# Fitting a nanobody to an organic solvent tolerance-like domain

How does a binder hold on to β-strands where oily side chains lie among acidic groups and backbone atoms that need hydrogen-bond partners? It has to cover the hydrophobic surface without stranding the polar groups. That is the problem posed by our target, an organic solvent tolerance-like N-terminal domain-containing protein from Gammaproteobacteria.

Here is the target: MKSIFNLFCLTIVILASHYASANQNEFKINAEIIDYDPSKKIISLDGAISMTSDDFQISGTTATISMNDEVISIEGNPAKINLQNPEKIFGEAKQIKYTPAKEISLVGEAVLRTKDGELKSKKILYQLGVSN

And here is the starting nanobody: QVQLQESGGGLVQPGGSLRLSCAASGSIDNLIIMGWYRQAPGKQREQVATILNVGLTNYADSVKGRFTISRDNAKNTVYLQMNSLKPEDTAVYYCNAKDIRGRNTIEESWGQGTQVTVSS

In silico complex, binder last:
């Protein structure tokens, strides 16, 4: 049996079973629309965006995943990002650009919380994984 | 449509290391998620590690700090570096991939599995 979650989410589904949920700490990507543009190599997500696992939560109203730029771009009121590893980071803004293992860019009423404290600004650029 | 071929399994002593590889072939559009799962005899299949096409990773708690997932998007290949192996890591390891085939259309594929045995 094959299940398709067109209205709710992209999930990891074991074929030939009912709504066998991949509740075991897997990536879950939820959006009302998920589409891929092969000419631009961009995945577009629209409507109630959620990307979650135990190690991160990302939410907003629209998003793109750009393979060429290796970036996740999220917009929302606010867009939010919560990372647990290797650093505990919470961010929110109107626009967030997240380059895994490299940086987080927060634009528009930006708030960033790290182990070192809280910052608020119109724009924050935060480098990930840099000790120096 | 997407075919997955695992390699790199085998028998190792506790504390040893293995590197698994999984190459995807066939009709591929966008492998948004690739990953590794494992199943020991008499147990449910469990997620070991997954990786998004832009490098965002997720690990099971039992392997954090010991296993590292990576991928080469140009080769459509995912890797699992397994260090400090324990007897409880003994299982068949399966490759999994999610390919975005169109608007709200996702194709999931599984490999046939590769045996990892950690003998104590």
């Amino acid at each position: 049996m094959k299940s398709i979650f067109n209205l709710f989410c992209l999930t990891i589904v074991i074929l030939a079973s009912h709504y066998a949920s991949a509740n075991q700490n897997e990536f879950k990507i939820n959006a009302e629309i998920i589409d891929y543009d092969p000419s631009k190599k961009i995945i577009s997500l629209d409507g109630a965006i959620s990307m979650t696992s135990d190690d991160f939560q990302i939410s907003g109203t629209t998003a793109t995943i750009s393979m060429n730029d290796e970036v996740i771009s999220i917009e929302g009121n606010p867009a939010k990002i919560n990372l647990q590893n290797p650093e505990k980071i919470f961010g929110e803004a109107k626009q967030i650009k997240y380059t895994p293992a490299k940086e987080i860019s927060l634009v528009g009423e930006a708030v960033l919380r790290t182990k070192d404290g809280e910052l608020k600004s119109k724009k924050i650029l935060y480098q990930l994984g840099v000790s120096n | 449509q997407v075919q997955l071929q695992e390699s790199g399994g085998g028998l190792v002593q506790p504390g040893g290391s293995l590197r698994l590889s999984c190459a995807a072939s066939g009709s591929i559009d966008n492998l948004i998620i690739m990953g590794w799962y494992r199943q020991a005899p008499g147990k449910q299949r469990e997620q070991v590690a997954t990786i998004l096409n832009v490098g965002l990773t997720n690990y099971a708690d039992s392997v954090k700090g010991r296993f590292t997932i990576s991928r080469d998007n140009a080769k459509n290949t995912v890797y699992l570096q397994m260090n400090s192996l324990k007897p409880e890591d003994t299982a068949v390891y399966y490759c999994n991939a999610k390919d975005i085939r169109g608007r709200n259309t996702i194709e999931e594929s599984w490999g046939q599995g590769t045996q990892v045995t950690v003998s104590s």

Every structure and binding effect we discuss is computed, and none is measured. Residues are numbered sequentially along each chain, without an antibody numbering scheme.

At the outset, the nanobody's CDR1 loop lies against target residues including Tyr36 and Ile43. CDR2 covers a patch containing Phe27, Ile65 and Ile72, and CDR3 hydrogen-bonds to the target strand from Glu32 to Asp35. We compare each variant with the best design so far, which we call the reference.

## 1. N58W

If N58W is introduced into CDR2, the predicted verdict for binding is improvement. The original asparagine contacts the target's Phe27 and hydrogen-bonds to Ser53 and the backbone of Asn25. Tryptophan gives up the bond to Ser53 but still touches all of these residues, while reaching Gln24 and Glu26 and hydrogen-bonding to Asp54.

The indole offers a broad face together with a hydrogen-bond donor, which probably suits this partly polar area and outweighs a lost contact between binder Leu56 and target Pro100. We carry N58W forward.

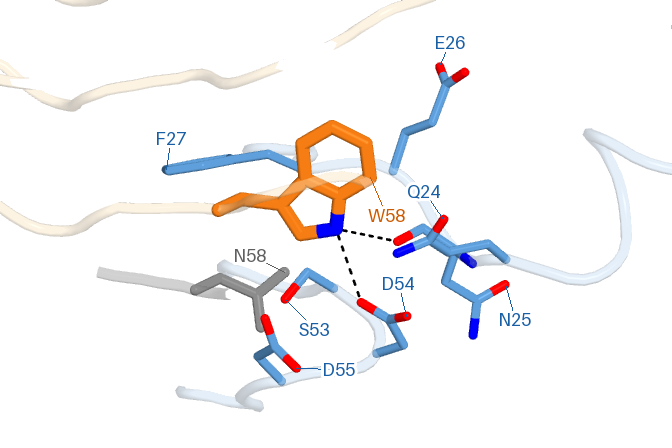
N58W, with the old side chain in gray, the new one in orange, and target residues including Gln24, Phe27, Ser53 and Asp54 in blue. The close-ups each come from a single predicted structure, whose polar contacts are dashed; some don't hold up in repeat predictions, and the text doesn't count them.

## 2. D29N

In the presence of D29N, modelled binding appears greatly diminished. Asp29, in CDR1, only grazes the target's Tyr36, yet with asparagine the nanobody cannot be placed reliably. The mutation removes a charge with little change in shape, and that faint contact does not explain so large an effect. The reference stands.

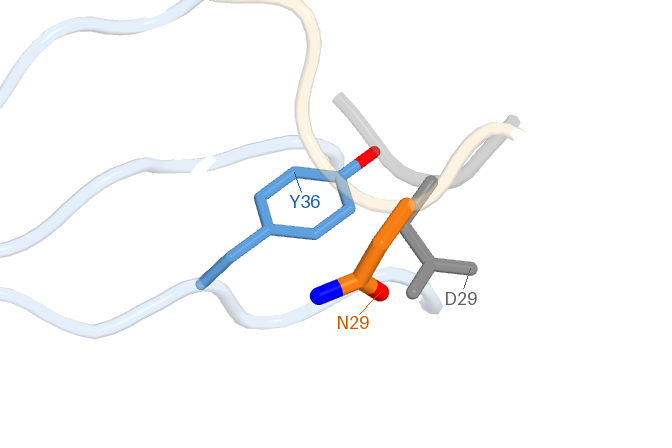
D29N laid onto the reference pose, beside target Tyr36.

## 3. L52E

Within CDR2, the L52E change sharply decreases predicted affinity. Leu52 rests against the target's Phe27, whereas the glutamate variant has no dependable binding arrangement. A likely reason is the cost of stripping water from a carboxylate to set it against an oily surface. We keep leucine.

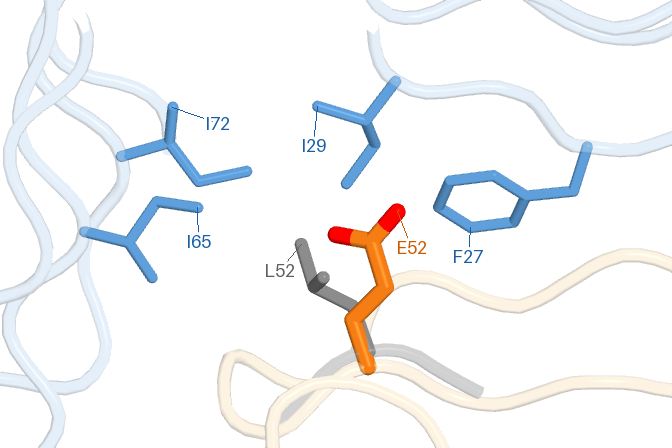
L52E laid onto the reference pose, with target Phe27, Ile29, Ile65 and Ile72.

## 4. N30V

When N30V is introduced into the reference, predicted binding improves. Asn30 of CDR1 lies against the target's Tyr36 and Ile43 and hydrogen-bonds to the tyrosine. Valine cannot make that bond, but it keeps both neighbours and adds Met67. Elsewhere, binder Ile100 gains contact with target Asp35 and binder Ile106 with target Ile34, while binder Asn53 loses its packing against Met67.

This largely nonpolar spot seems to value a compact hydrophobic group above the hydrogen bond. Our reference becomes N30V/N58W.

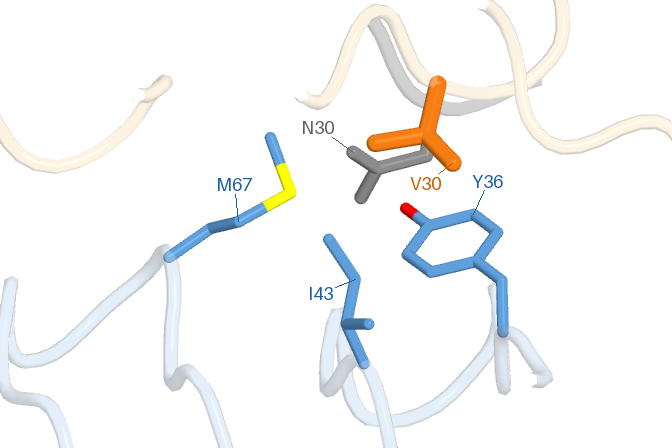
N30V among target Tyr36, Ile43 and Met67.

## 5. I32S

If we introduce I32S, the computed verdict is severe impairment. In CDR1, Ile32 leans on the target's Ile43, which serine scarcely reaches. Other loops suffer too, as binder Leu52, Ile100 and Ile106 lose contact with target Ile72, Asp35 and Ile34, respectively. A small polar group presumably leaves hydrophobic space unfilled, so isoleucine stays.

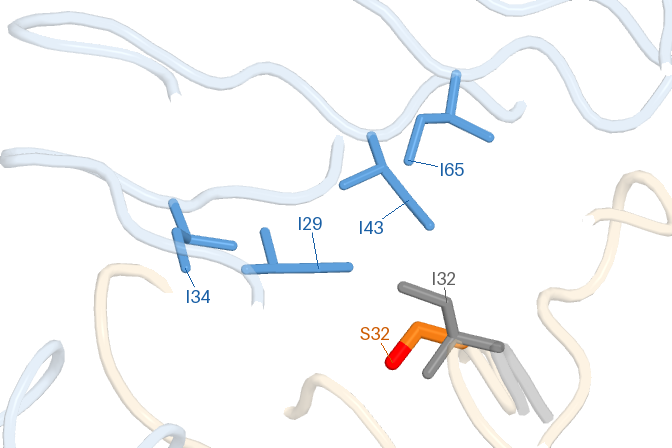
I32S with target Ile29, Ile34, Ile43 and Ile65.

## 6. L52W

With L52W present, binding appears much weaker in the prediction. In the current reference, Leu52 touches the target's Phe27, Ile65 and Ile72. Tryptophan keeps Phe27 but trades the others for Ile29, Met51 and Phe56, and the nanobody shifts.

Binder Asn53 regains target Met67, but binder Ile33, Gln47 and Val54 part from target Ile29, Glu26 and Ile65, respectively. The large ring seems to find its new partners at the expense of the surrounding fit. The reference is unchanged.

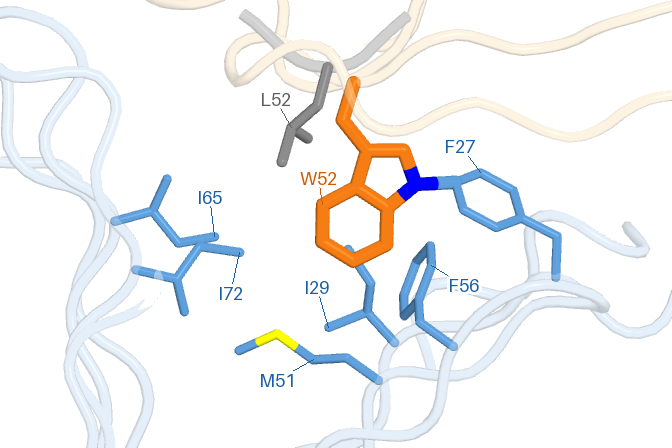
L52W with target Phe27, Ile29, Met51, Phe56, Ile65 and Ile72.

## 7. L56T

Within the binder, L56T greatly lowers the expected affinity. Leu56 of CDR2 nestles among the target's aromatic Phe27, Phe56 and Tyr98. With threonine, no trustworthy complex emerges. Being shorter and more polar, it is probably a poor match for those rings, and we leave the mutation behind.

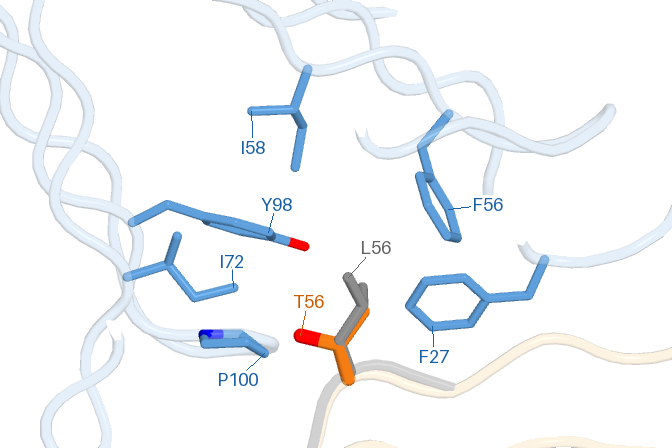
L56T laid onto the reference pose, with target residues including Phe27, Phe56 and Tyr98.

## 8. L52F

When L52F enters the reference, computed binding declines steeply. Locally, phenylalanine keeps leucine's target partners, Phe27, Ile65 and Ile72, and adds Ile29. But the binder moves, separating its Trp58 from target Phe27 and its Ile106 from target Ile34.

Taken with glutamate and tryptophan, this suggests that position 52 needs both a nonpolar character and a limited size. Leucine remains.

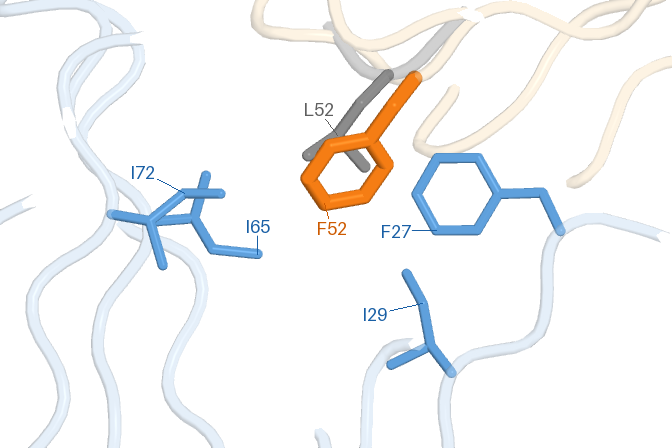
L52F with target Phe27, Ile29, Ile65 and Ile72.

## 9. I100Y

If I100Y is introduced into CDR3, we predict a major impairment of binding. Ile100 sits against the target's Ile34, Asp35, Tyr36 and Ile43. The tyrosine variant has no reliable placement, so we cannot inspect its contacts. Its long, rigid ring may not fit where the branched isoleucine does. We retain Ile100.

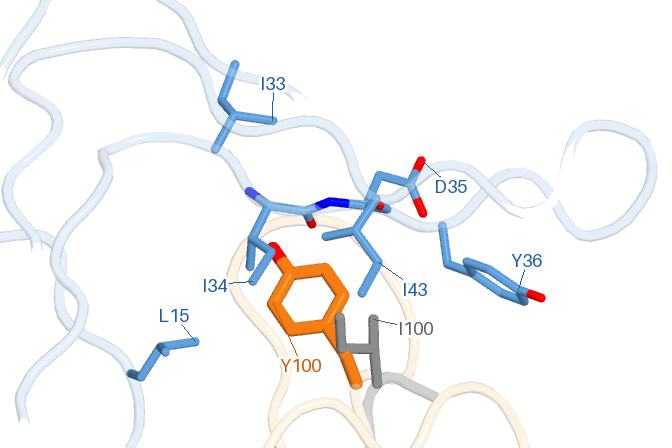
I100Y laid onto the reference pose, with target residues including Ile34, Asp35, Tyr36 and Ile43.

## 10. L56N

In the presence of L56N, predicted binding appears greatly reduced. Leucine's contacts with target Phe27, Phe56 and Tyr98 again give way to an uncertain complex. Asparagine is roughly leucine's shape but polar, so together with threonine it points to a need for hydrophobic surface here. The reference stays as it is.

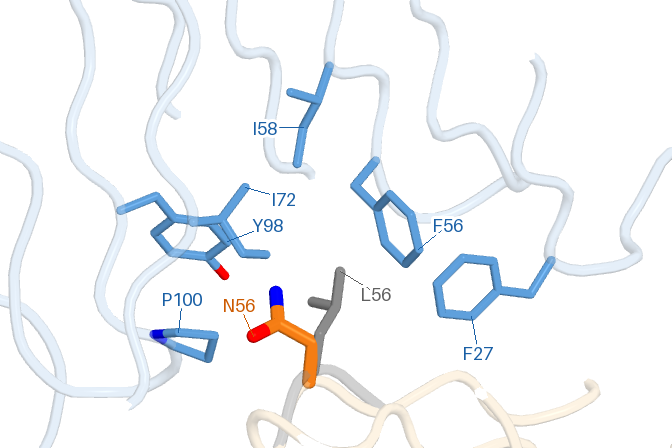
L56N laid onto the reference pose, near target Phe27, Phe56, Tyr98 and their neighbours.

## 11. G55F

Within CDR2, the G55F change strongly decreases modelled affinity. Gly55 merely brushes the target's Pro100, while phenylalanine engages Glu70, Ile72 and Pro100. The nanobody repositions, however. Although its Asn53 picks up target Met67, its Leu52 loses Ile72 and its Val54 loses both Ile65 and Ile72.

The added ring plausibly competes with its own neighbours for the same surface. Glycine is kept.

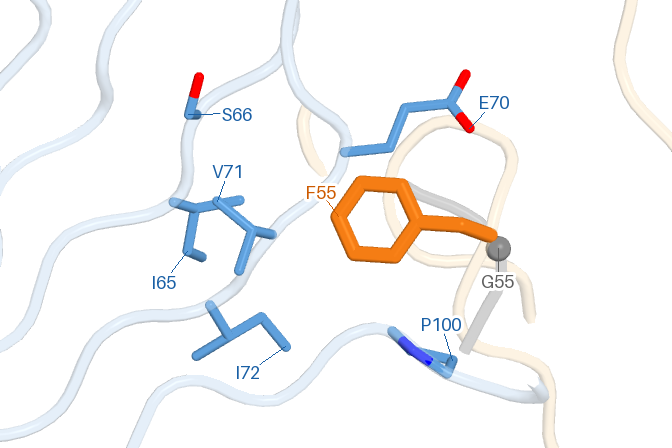
G55F with target residues including Ile65, Glu70, Ile72 and Pro100.

## 12. V30L

When we put V30L into the reference, expected binding falls sharply. Leucine touches the same target residues as valine: Tyr36, Ile43 and Met67. The losses lie elsewhere, with binder Ile33, Leu52 and Ile106 leaving target Ile29, Ile72 and Ile34, respectively. One extra carbon and a different branch point may be enough to prop the surfaces apart. We stay with valine.

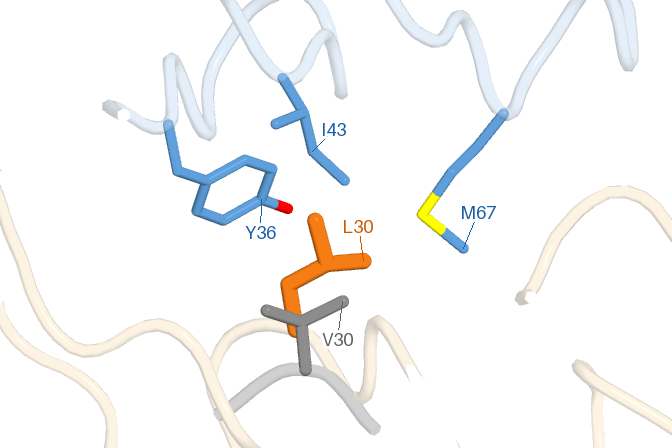
V30L among target Tyr36, Ile43 and Met67.

## 13. N104G

If N104G is introduced, the modelled verdict is a large impairment. Asn104, in CDR3, touches target Ile33 and uses its side chain to hydrogen-bond to the backbone of Glu32 and Ile34. Glycine preserves only a separate bond between its own backbone and that of Ile34.

Binder Arg103 also loses its backbone hydrogen bond to target Asp35, and binder Ile100 and Ile106 lose contact with Asp35 and Ile34, respectively. The amide seems to hold the loop against the strand, and we keep it.

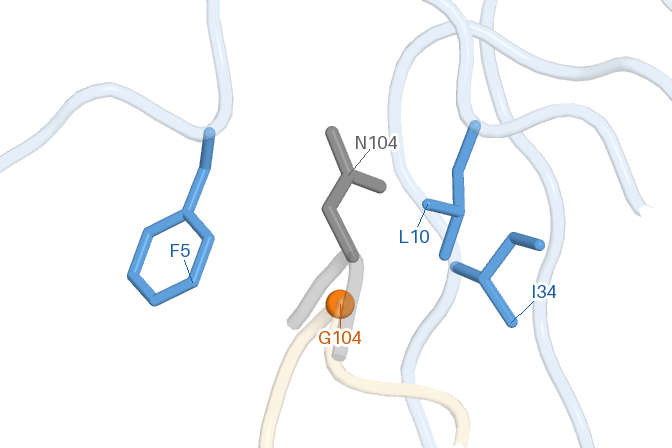
N104G, with the old binder laid onto the new pose and target Phe5, Leu10 and Ile34 drawn.

## 14. G102L

With G102L in CDR3, computed binding appears much diminished. Gly102 just skims the target's Ile34 and Asp35, and leucine finds no lasting partner. The same neighbouring interactions of binder Ile100, Arg103 and Ile106 disappear as with N104G. Glycine may permit a backbone shape that leucine disfavors, and it remains in the reference.

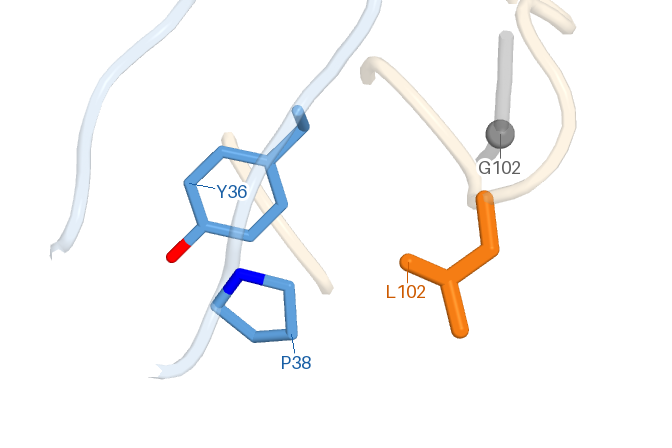
G102L, with the old binder laid onto the new pose and target Tyr36 and Pro38 drawn.

## 15. N104V

Within the binder, N104V greatly decreases predicted affinity. Valine's side chain cannot reproduce asparagine's hydrogen bonds to the target backbone at Glu32 and Ile34, and the variant has no convincing docked position. Since neither glycine nor valine substitutes, the polar amide is probably what matters. Asparagine stays.

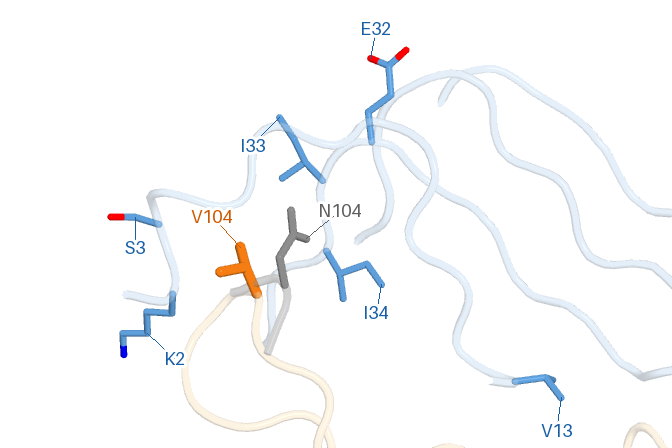
N104V with target residues including Glu32, Ile33 and Ile34.

## 16. N53V

When N53V is introduced into the reference, modelled binding improves. Asn53 of CDR2 has only glancing contact with the target's Ile43, Ile65 and Met67. Valine settles against Met67, and binder Tyr59 gains a backbone hydrogen bond to target Gln24. As at position 30, a compact nonpolar group seems to suit oily surroundings better than an amide. We carry N53V forward.

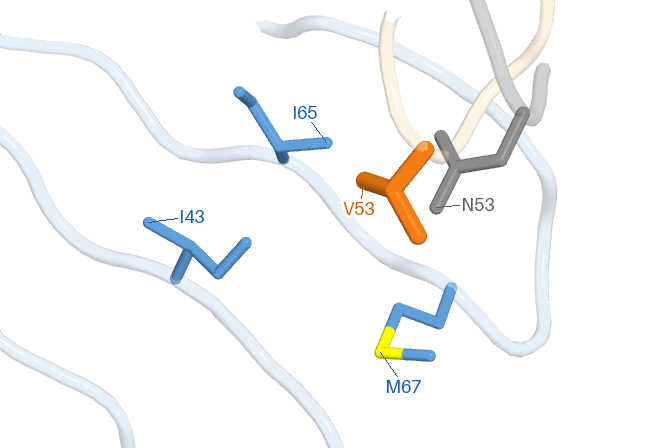
N53V with target Ile43, Ile65 and Met67.

## What this target wants from a binder

The best design overall is N30V/N53V/N58W, predicted to bind far better than the starting nanobody, with a confidently modelled interface.

Its sequence is: QVQLQESGGGLVQPGGSLRLSCAASGSIDVLIIMGWYRQAPGKQREQVATILVVGLTWYADSVKGRFTISRDNAKNTVYLQMNSLKPEDTAVYYCNAKDIRGRNTIEESWGQGTQVTVSS

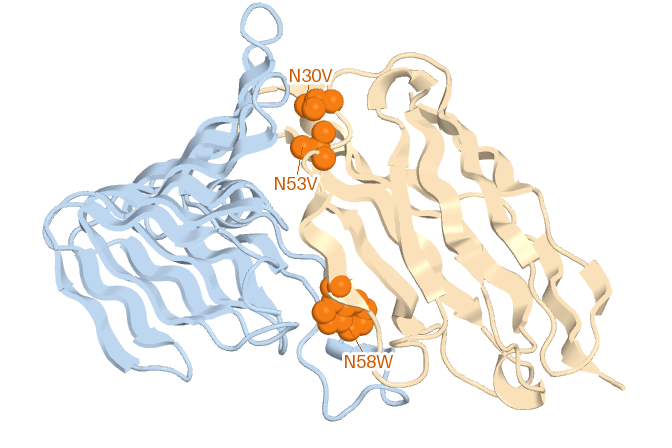
The whole final complex, with the target in pale blue, the binder in pale orange and the N30V/N53V/N58W side chains as orange spheres.

Over the hydrophobic surface, the predictions favor aliphatic side chains of closely matched size. Binder Val30, Ile32 and Ile100 gather around target Ile43, and binder Val30 and Val53 meet Met67. Binder Leu52 and Val54 cover target Ile65 and Ile72, while binder Leu56 lies among Phe27, Phe56 and Tyr98.

Where the target turns polar, they favor hydrogen-bonding partners. Binder Trp58 combines broad contact with a bond to target Asp54, and binder Arg103 and Asn104 fasten CDR3 to the strand from Glu32 to Asp35. Framework Lys64 forms a salt bridge with target Asp55, though no variant tests its value.

The predictions argue against polar replacements at binder positions 32, 52 and 56, against leucine at 30 or aromatic rings at 52 and 100, and against removing the amide at 104. They also favor leaving Asp29, Gly55 and Gly102 alone, although these hardly touch the target. In these models, an added contact tends to help only when the rest of the interface stays largely in place.